# Tuning a minibinder against a Patulibacter FMN reductase

An arginine on a target loop marks one side of this site on the NADPH-dependent FMN reductase from Patulibacter. The site also takes in a pair of glycines and a short, largely hydrophobic helix. All structures and outcomes here come from predictions, and no affinity was measured.

Target: MLRIQVLLASTRSKRFGERAAAWAMDRLDRRDDLRAELVDLREHPLPLYDLAVAPAHAGRTYPDDATAAWAGLVDGADGYVVVTPEYNHGYPAALKNALDHVSVELQRKPVAFVGYGGVGGARAVEQLRQVAVELEMAPLRHAVHVLPDLLVPALKAAAFDVEMLAPLDPKLDRLAADLVWWASALQTARAGT

Starting 63-residue binder: GAEDMAAIGKEAAKYTEYLNTELAGLSNAQMRELFVPYFRDLLKQYGEDDEEFIQLVADEFFS

Here is the predicted structure of the unmutated complex.
Amino acid sequence: MLRIQVLLASTRSKRFGERAAAWAMDRLDRRDDLRAELVDLREHPLPLYDLAVAPAHAGRTYPDDATAAWAGLVDGADGYVVVTPEYNHGYPAALKNALDHVSVELQRKPVAFVGYGGVGGARAVEQLRQVAVELEMAPLRHAVHVLPDLLVPALKAAAFDVEMLAPLDPKLDRLAADLVWWASALQTARAGT
Amino acid sequence: GAEDMAAIGKEAAKYTEYLNTELAGLSNAQMRELFVPYFRDLLKQYGEDDEEFIQLVADEFFS
Repeated sequence: MLRIQVLLASTRSKRFGERAAAWAMDRLDRRDDLRAELVDLREHPLPLYDLAVAPAHAGRTYPDDATAAWAGLVDGADGYVVVTPEYNHGYPAALKNALDHVSVELQRKPVAFVGYGGVGGARAVEQLRQVAVELEMAPLRHAVHVLPDLLVPALKAAAFDVEMLAPLDPKLDRLAADLVWWASALQTARAGT
Repeated sequence: GAEDMAAIGKEAAKYTEYLNTELAGLSNAQMRELFVPYFRDLLKQYGEDDEEFIQLVADEFFS
């Protein structure tokens, strides 16, 4: 069973990201070829990056409990879906900091993106693809972008319903199918069989 | 209702694209200063007057 983590990158108190992540989790939970887990970065606080030994050389061993717990958590996944806004044309600082704390735990694993915002998080997603390449991950071609035509009505609603994002269901389903293909292939390769 | 809000979202998408592309060089703060009065007027055309919602949308778009 493939383990997929949905990374909720925004830590803002009134973030749309938890709604987009809930929609993504709902779609992924309907599949029988993966197990999805929500990883809310707000629930995994890390100090601002200050490690003396670069994570690439740490061998999955870290000097503090918060970093070790974070590294162990993400090491357990076979692939990732990053749900991200765009802050100042980039992705959130909390996500950058979390990614800076790890290395081998992410290597040879696929990552896909669900961007949201006024331009669908497009620039944040493109910057994250470059970071993913440096971390030796496989950033995937298919992304979902939640644009204002769906974002505005969803923000107005007193209670969020995942069906408000249903027009994007085919795009998320395509993303998930691609993610499963890559995660399965890379899991086999990492196992050395 | 729901149809009105979808129409509002589509119009807001056009203006947001304009702010991010045709008015290149605007900061998030400058785009927000143009967007909020525009979006308030757009909502008013649909009989909506919800300042908290206006600010919520602006916060998501121009963070």

Each round mutated the template, meaning the best design so far, and only a predicted improvement replaced it. Mutations are always on the binder, and the residues they contact belong to the target.

## The glycine patch and its surroundings

Round 1 changed two residues on binder helix 3. E60 formed a salt bridge with R12 and touched F16, Y116 and L155, while F61 covered G117, G118, P148 and L151. E60D with F61Y: a far worse predicted binder. No reliable pose emerged, so neither the shorter acid nor the added hydroxyl could be singled out.

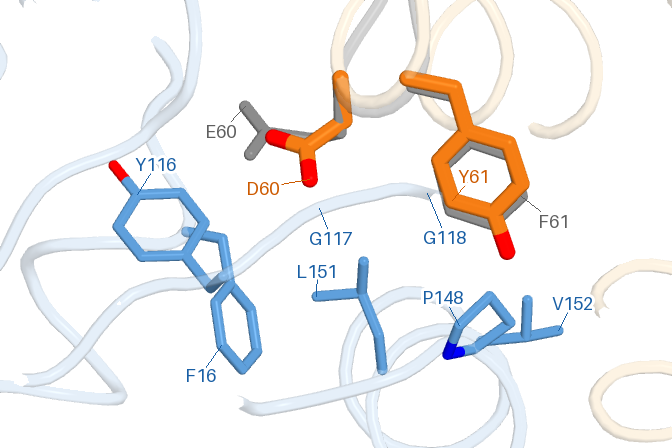
F61Y and E60D near target F16, G118 and P148, with old side chains gray, new ones orange and target residues blue. In every panel, a dashed line is a polar contact in that particular model; the text counts only contacts that most of the models share.

In round 2, A12 had no lasting contact and N28 only grazed N88. From the prediction, it seemed that the A12E/N28H variant bound much less strongly than the template. Its placement was uncertain, and the sparse original contacts did not explain why.

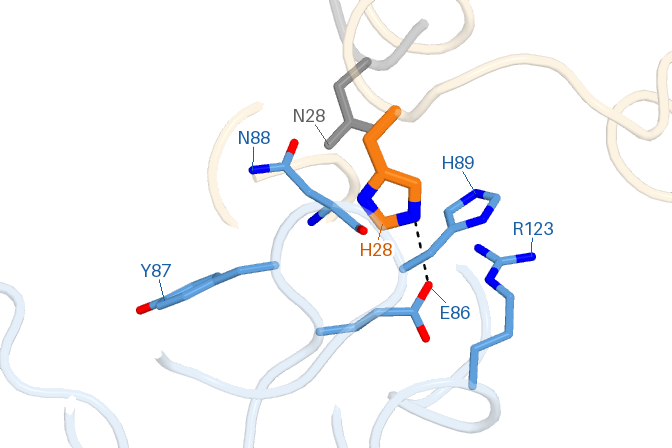
N28H near target Y87, N88 and R123.

Round 3 changed E48, salt-bridged to K156, and F61, over the glycines and P148. With E48Q and F61L swapped in, the binder ended up stronger in the prediction and became the template. Q48 only brushed K156, and L61 kept G118, P148 and L151. Binder A13, T16 and F39 gained contacts with D149, P148 and V152 respectively, though N20 lost its hydrogen bond to R123. The smaller leucine may have let the helices settle closer, but its effect was not isolated.

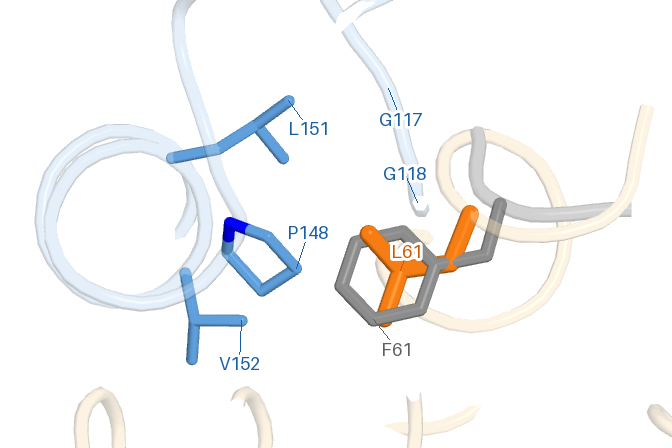
F61L near target G118, P148 and L151.

Round 4 combined T16V, against G118 and P148, with D41E, away from the interface. Our model estimated that the pair boosted binding, so both were kept. V16 held the same partners, E41 found none, and D59 lost a backbone hydrogen bond to R12. Glutamate's greater helix propensity might have helped, but the contacts showed no clear cause.

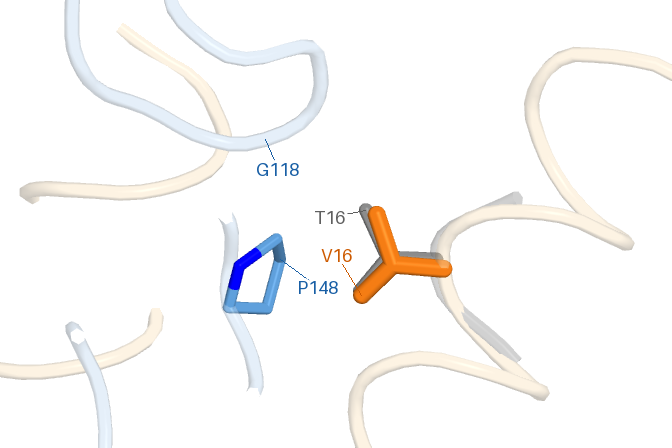
T16V near target G118 and P148.

In round 5, A13 lay against P148 and D149, while L61 touched G118 and P148 and shared a backbone hydrogen bond with G118. As a variant of the template, A13L/L61D was a far weaker predicted binder. L13 reached L147 and D61 added a hydrogen bond to G118, but both D61 and binder V16 lost P148. A carboxylate probably suited this nonpolar patch poorly.

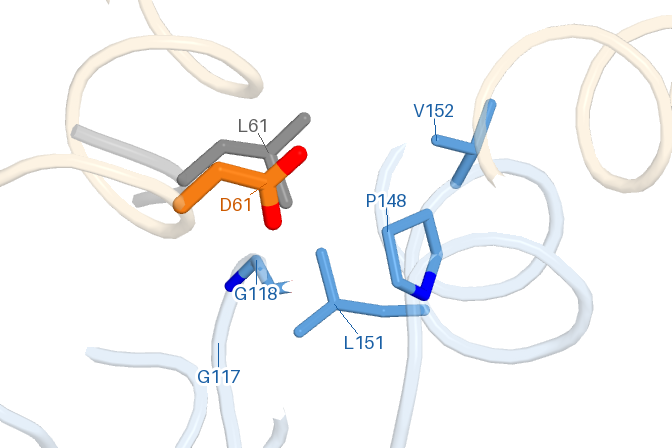
L61D near target G118, P148 and L151.

Round 6 changed E17, which had no steady partner, and L61, on G118 and P148. E17S with L61M: a worse predicted binder. M61 kept those contacts and hydrogen bonds to R123 and R12 appeared elsewhere, but binder V57 lost V152. Methionine's flexibility or serine's low helix propensity could have been the cost.

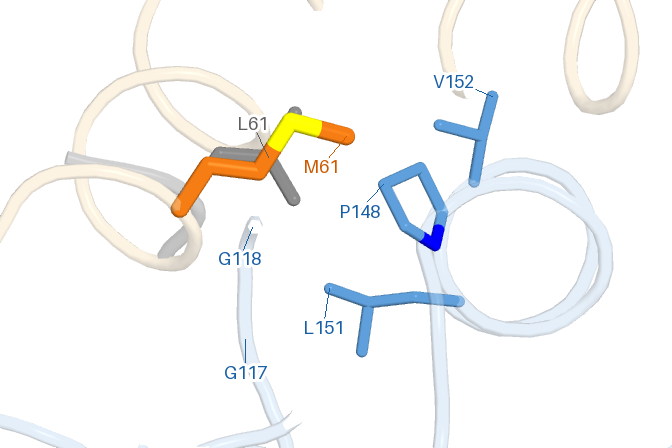
L61M near target G118, P148 and L151.

## The target helix and the basic loop

Round 7 altered A13, on P148 and D149, and F53, which spanned V152, L155 and K156. The A13L/F53R variant appeared in the model to bind far less strongly than the template. The pose changed, and neither new residue held a contact. Arginine probably made a poor substitute for a ring on a hydrophobic surface beside a lysine, although L13 may have contributed.

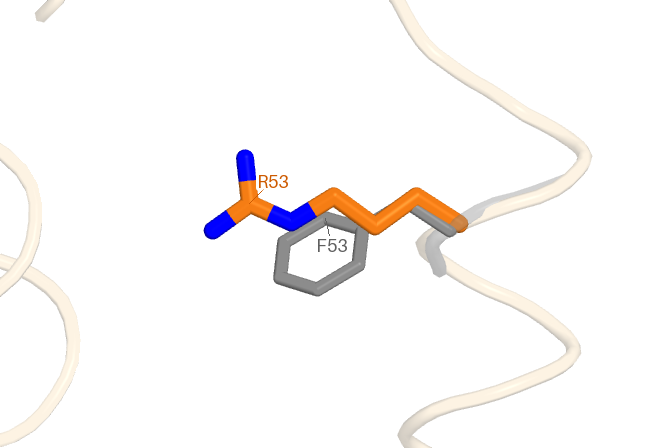
F53R, with the earlier binder superimposed on the variant's pose.

In round 8, Q48 just reached K156 and D59 just reached R12. Swapping in Q48R and D59Y left predicted binding about level with the template. R48 put a positive charge near K156, Y59 leaned on R12, and binder M5 gained V152. The effects may have been small or may have cancelled.

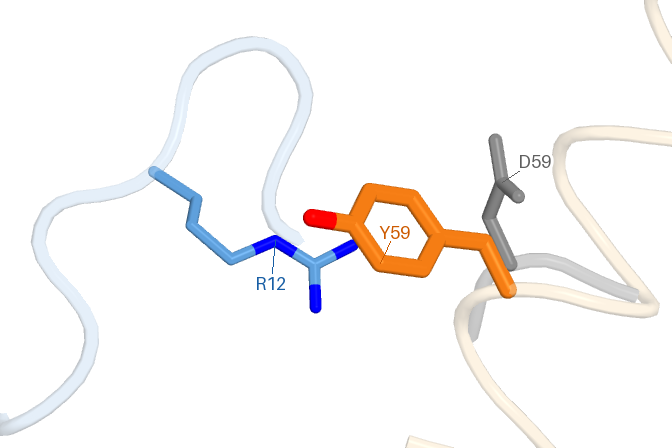
D59Y beside target R12.

Round 9 changed E60, which paired with R12 and touched F16, L151 and L155, and L61, on G118 and P148. Our model estimated that E60I with L61P sharply diminished binding. It gave no dependable pose. Isoleucine removed the charge and proline probably distorted the helix end, and either could have been enough.

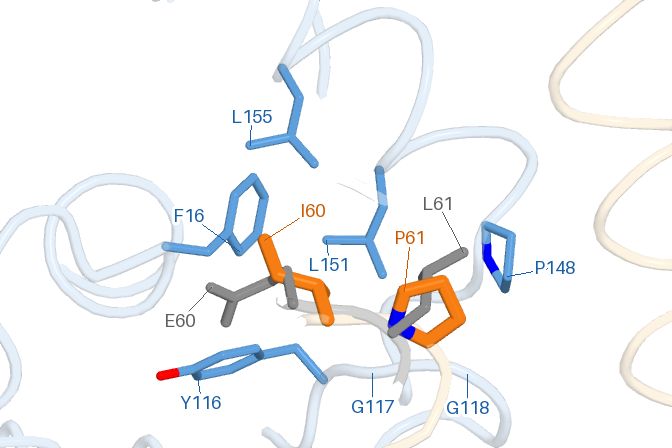
E60I and L61P near target F16, G118, P148 and L155.

Round 10 involved A6 and K10, in glancing contact with P153 and D149 respectively. The A6N/K10Q variant was predicted to be about as effective a binder as the template. Both contacts stayed marginal, suggesting that these rim positions contributed little.

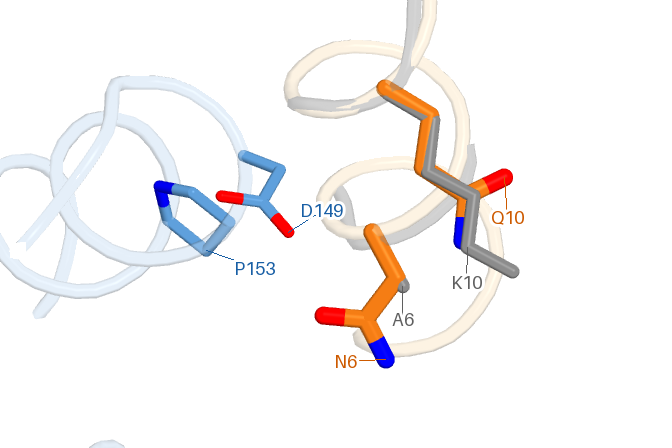
A6N and K10Q near target P153 and D149.

Round 11 shortened L56, on L155, and E60, on R12, F16, L151 and L155. L56T with E60D: a worse binder, by prediction. T56 still met L155. D60 kept the salt bridge and hydrogen-bonded to the F16 backbone, but gave up L151, which L61 picked up. The shorter side chains probably covered the hydrophobic surface less well.

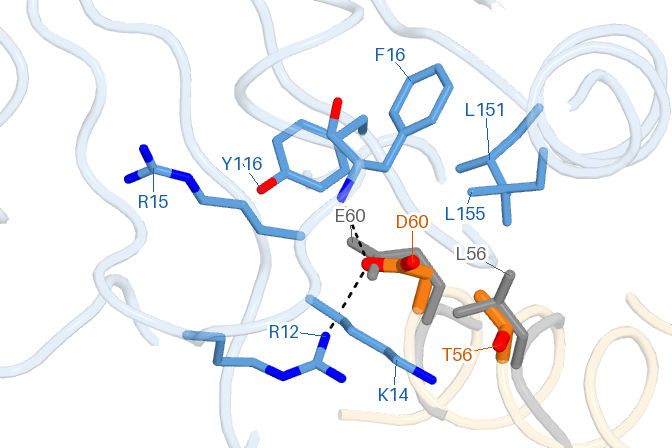
E60D and L56T near target R12, F16, L151 and L155.

In round 12, Q48 skimmed K156 and L61 sat against G118 and P148. It seemed that the Q48F/L61G variant bound far less strongly than the template in the model. F48 found no partner and G61 kept only the backbone hydrogen bond. Despite a few new contacts elsewhere, binder V16 lost P148 and E60 lost its salt bridge. Removing the leucine side chain likely left a gap.

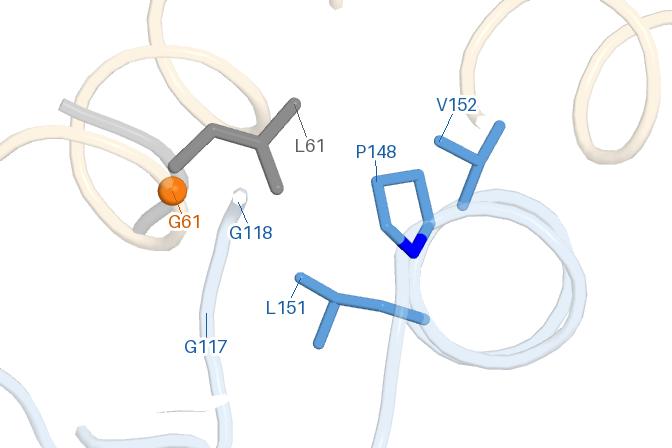
L61G near target G118, P148 and L151.

Round 13 changed M5, against P153 and K156, and V57, against V152 and L155. With M5L and V57W swapped in, predicted binding ended up much weaker. No trustworthy pose was found. Tryptophan may have been too bulky for the valine's space, though M5L was not tested separately.

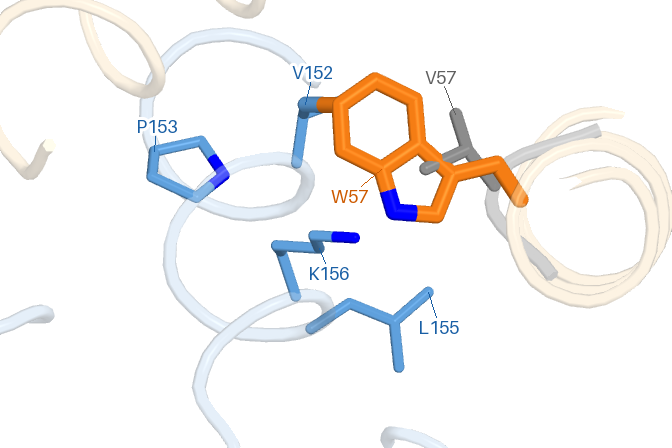
V57W near target V152 and L155.

## Binder helix 1 and the edges of the site

Round 14 paired M5I, on P153 and K156, with A13V, on P148 and D149. Our model estimated that these greatly diminished binding. Both kept their partners and L61 gained L151, but binder V16 lost P148 and N20 lost V119, hinting that helix 1 had shifted.

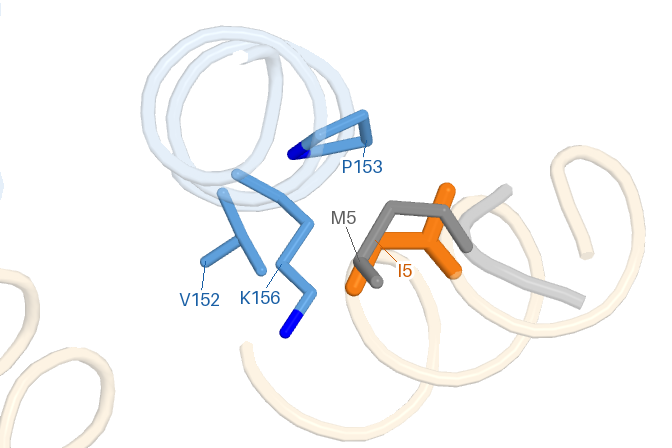
M5I near target P153 and K156.

Round 15 started from the same two residues and contacts, this time with M5I and A13F. This variant was an about equally effective binder in the prediction. F13 extended to L147 and V16 kept P148, although N20 again lost V119. Since both rounds shared M5I, the earlier drop pointed to V13. Branching close to the backbone, rather than bulk, was the likely problem.

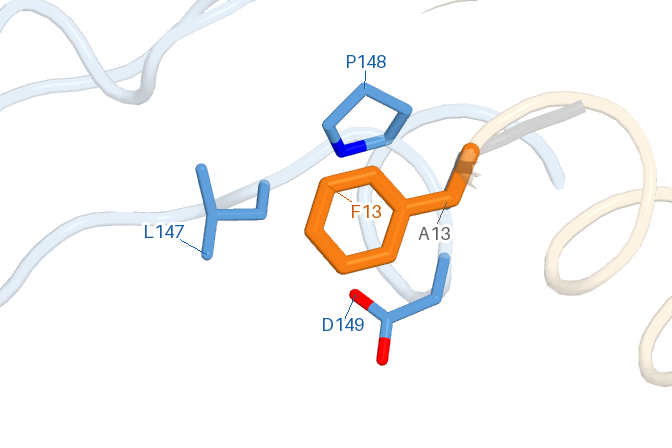
A13F near target L147, P148 and D149.

Round 16 changed V16, on G118 and P148, and M31, which had no steady contact. V16T with M31K: a better predicted binder, and the new template. T16 kept the same partners and K31 found none. L61 gained L151 but lost its backbone hydrogen bond, and V57 lost L155. The contacts did not explain the gain, and since position 16 had now changed in both directions in improved designs, neither residue was clearly preferable.

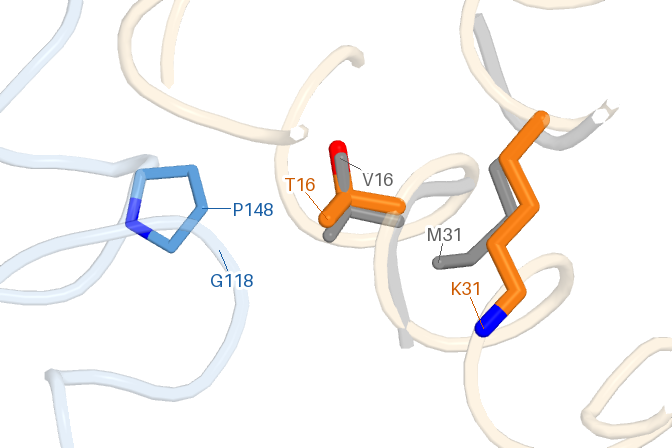
V16T and M31K, with target G118 and P148.

In round 17, K10 grazed D149, while S63 touched Y87 and made a backbone hydrogen bond with N88. The K10R/S63I variant seemed, as modelled, to bind about as strongly as the template. R10 stayed peripheral, and I63 added R12 while keeping both contacts. A backbone hydrogen bond can survive a side-chain swap, which may explain the tolerance.

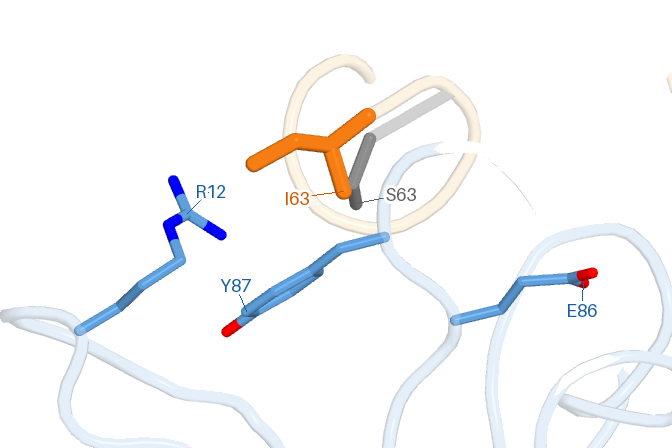
S63I near target R12 and Y87.

## What this target wants

The best design came from round 16. It carried M31K, D41E, E48Q and F61L, had a confidently modelled interface, and was predicted to bind far better than the start.

Final binder: GAEDMAAIGKEAAKYTEYLNTELAGLSNAQKRELFVPYFRELLKQYGQDDEEFIQLVADELFS

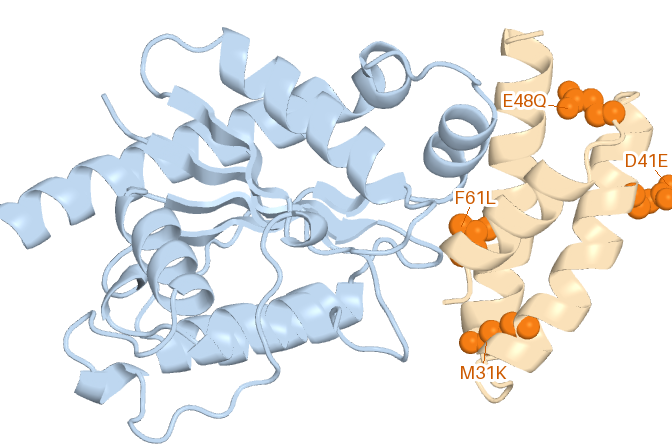
The final complex, with the target pale blue, the binder pale orange and side chains that differ from the start as orange spheres.

The predictions favored hydrophobic cover for the target helix: binder F53 and V57 on V152, L56 on L155, and methionine or isoleucine at 5 against P153. At 61, leucine suited the G118/P148/L151 patch. Helix 1 met P148 through threonine or valine at 16 and alanine or phenylalanine at 13.

Around that core, they favored keeping E60 against F16 and L155, although its R12 salt bridge was absent from the final model. Binder D50 and E52 paired with target K156 and K14, and the backbone of 63 bonded to N88. Positions 6, 10, 48, 59 and 63 tolerated some change.

The clearest thing to avoid was valine at 13. Paired mutations also argued, less directly, against aspartate, glycine, proline, tyrosine or methionine at 61, arginine at 53, tryptophan at 57 and shorter side chains at 56 and 60.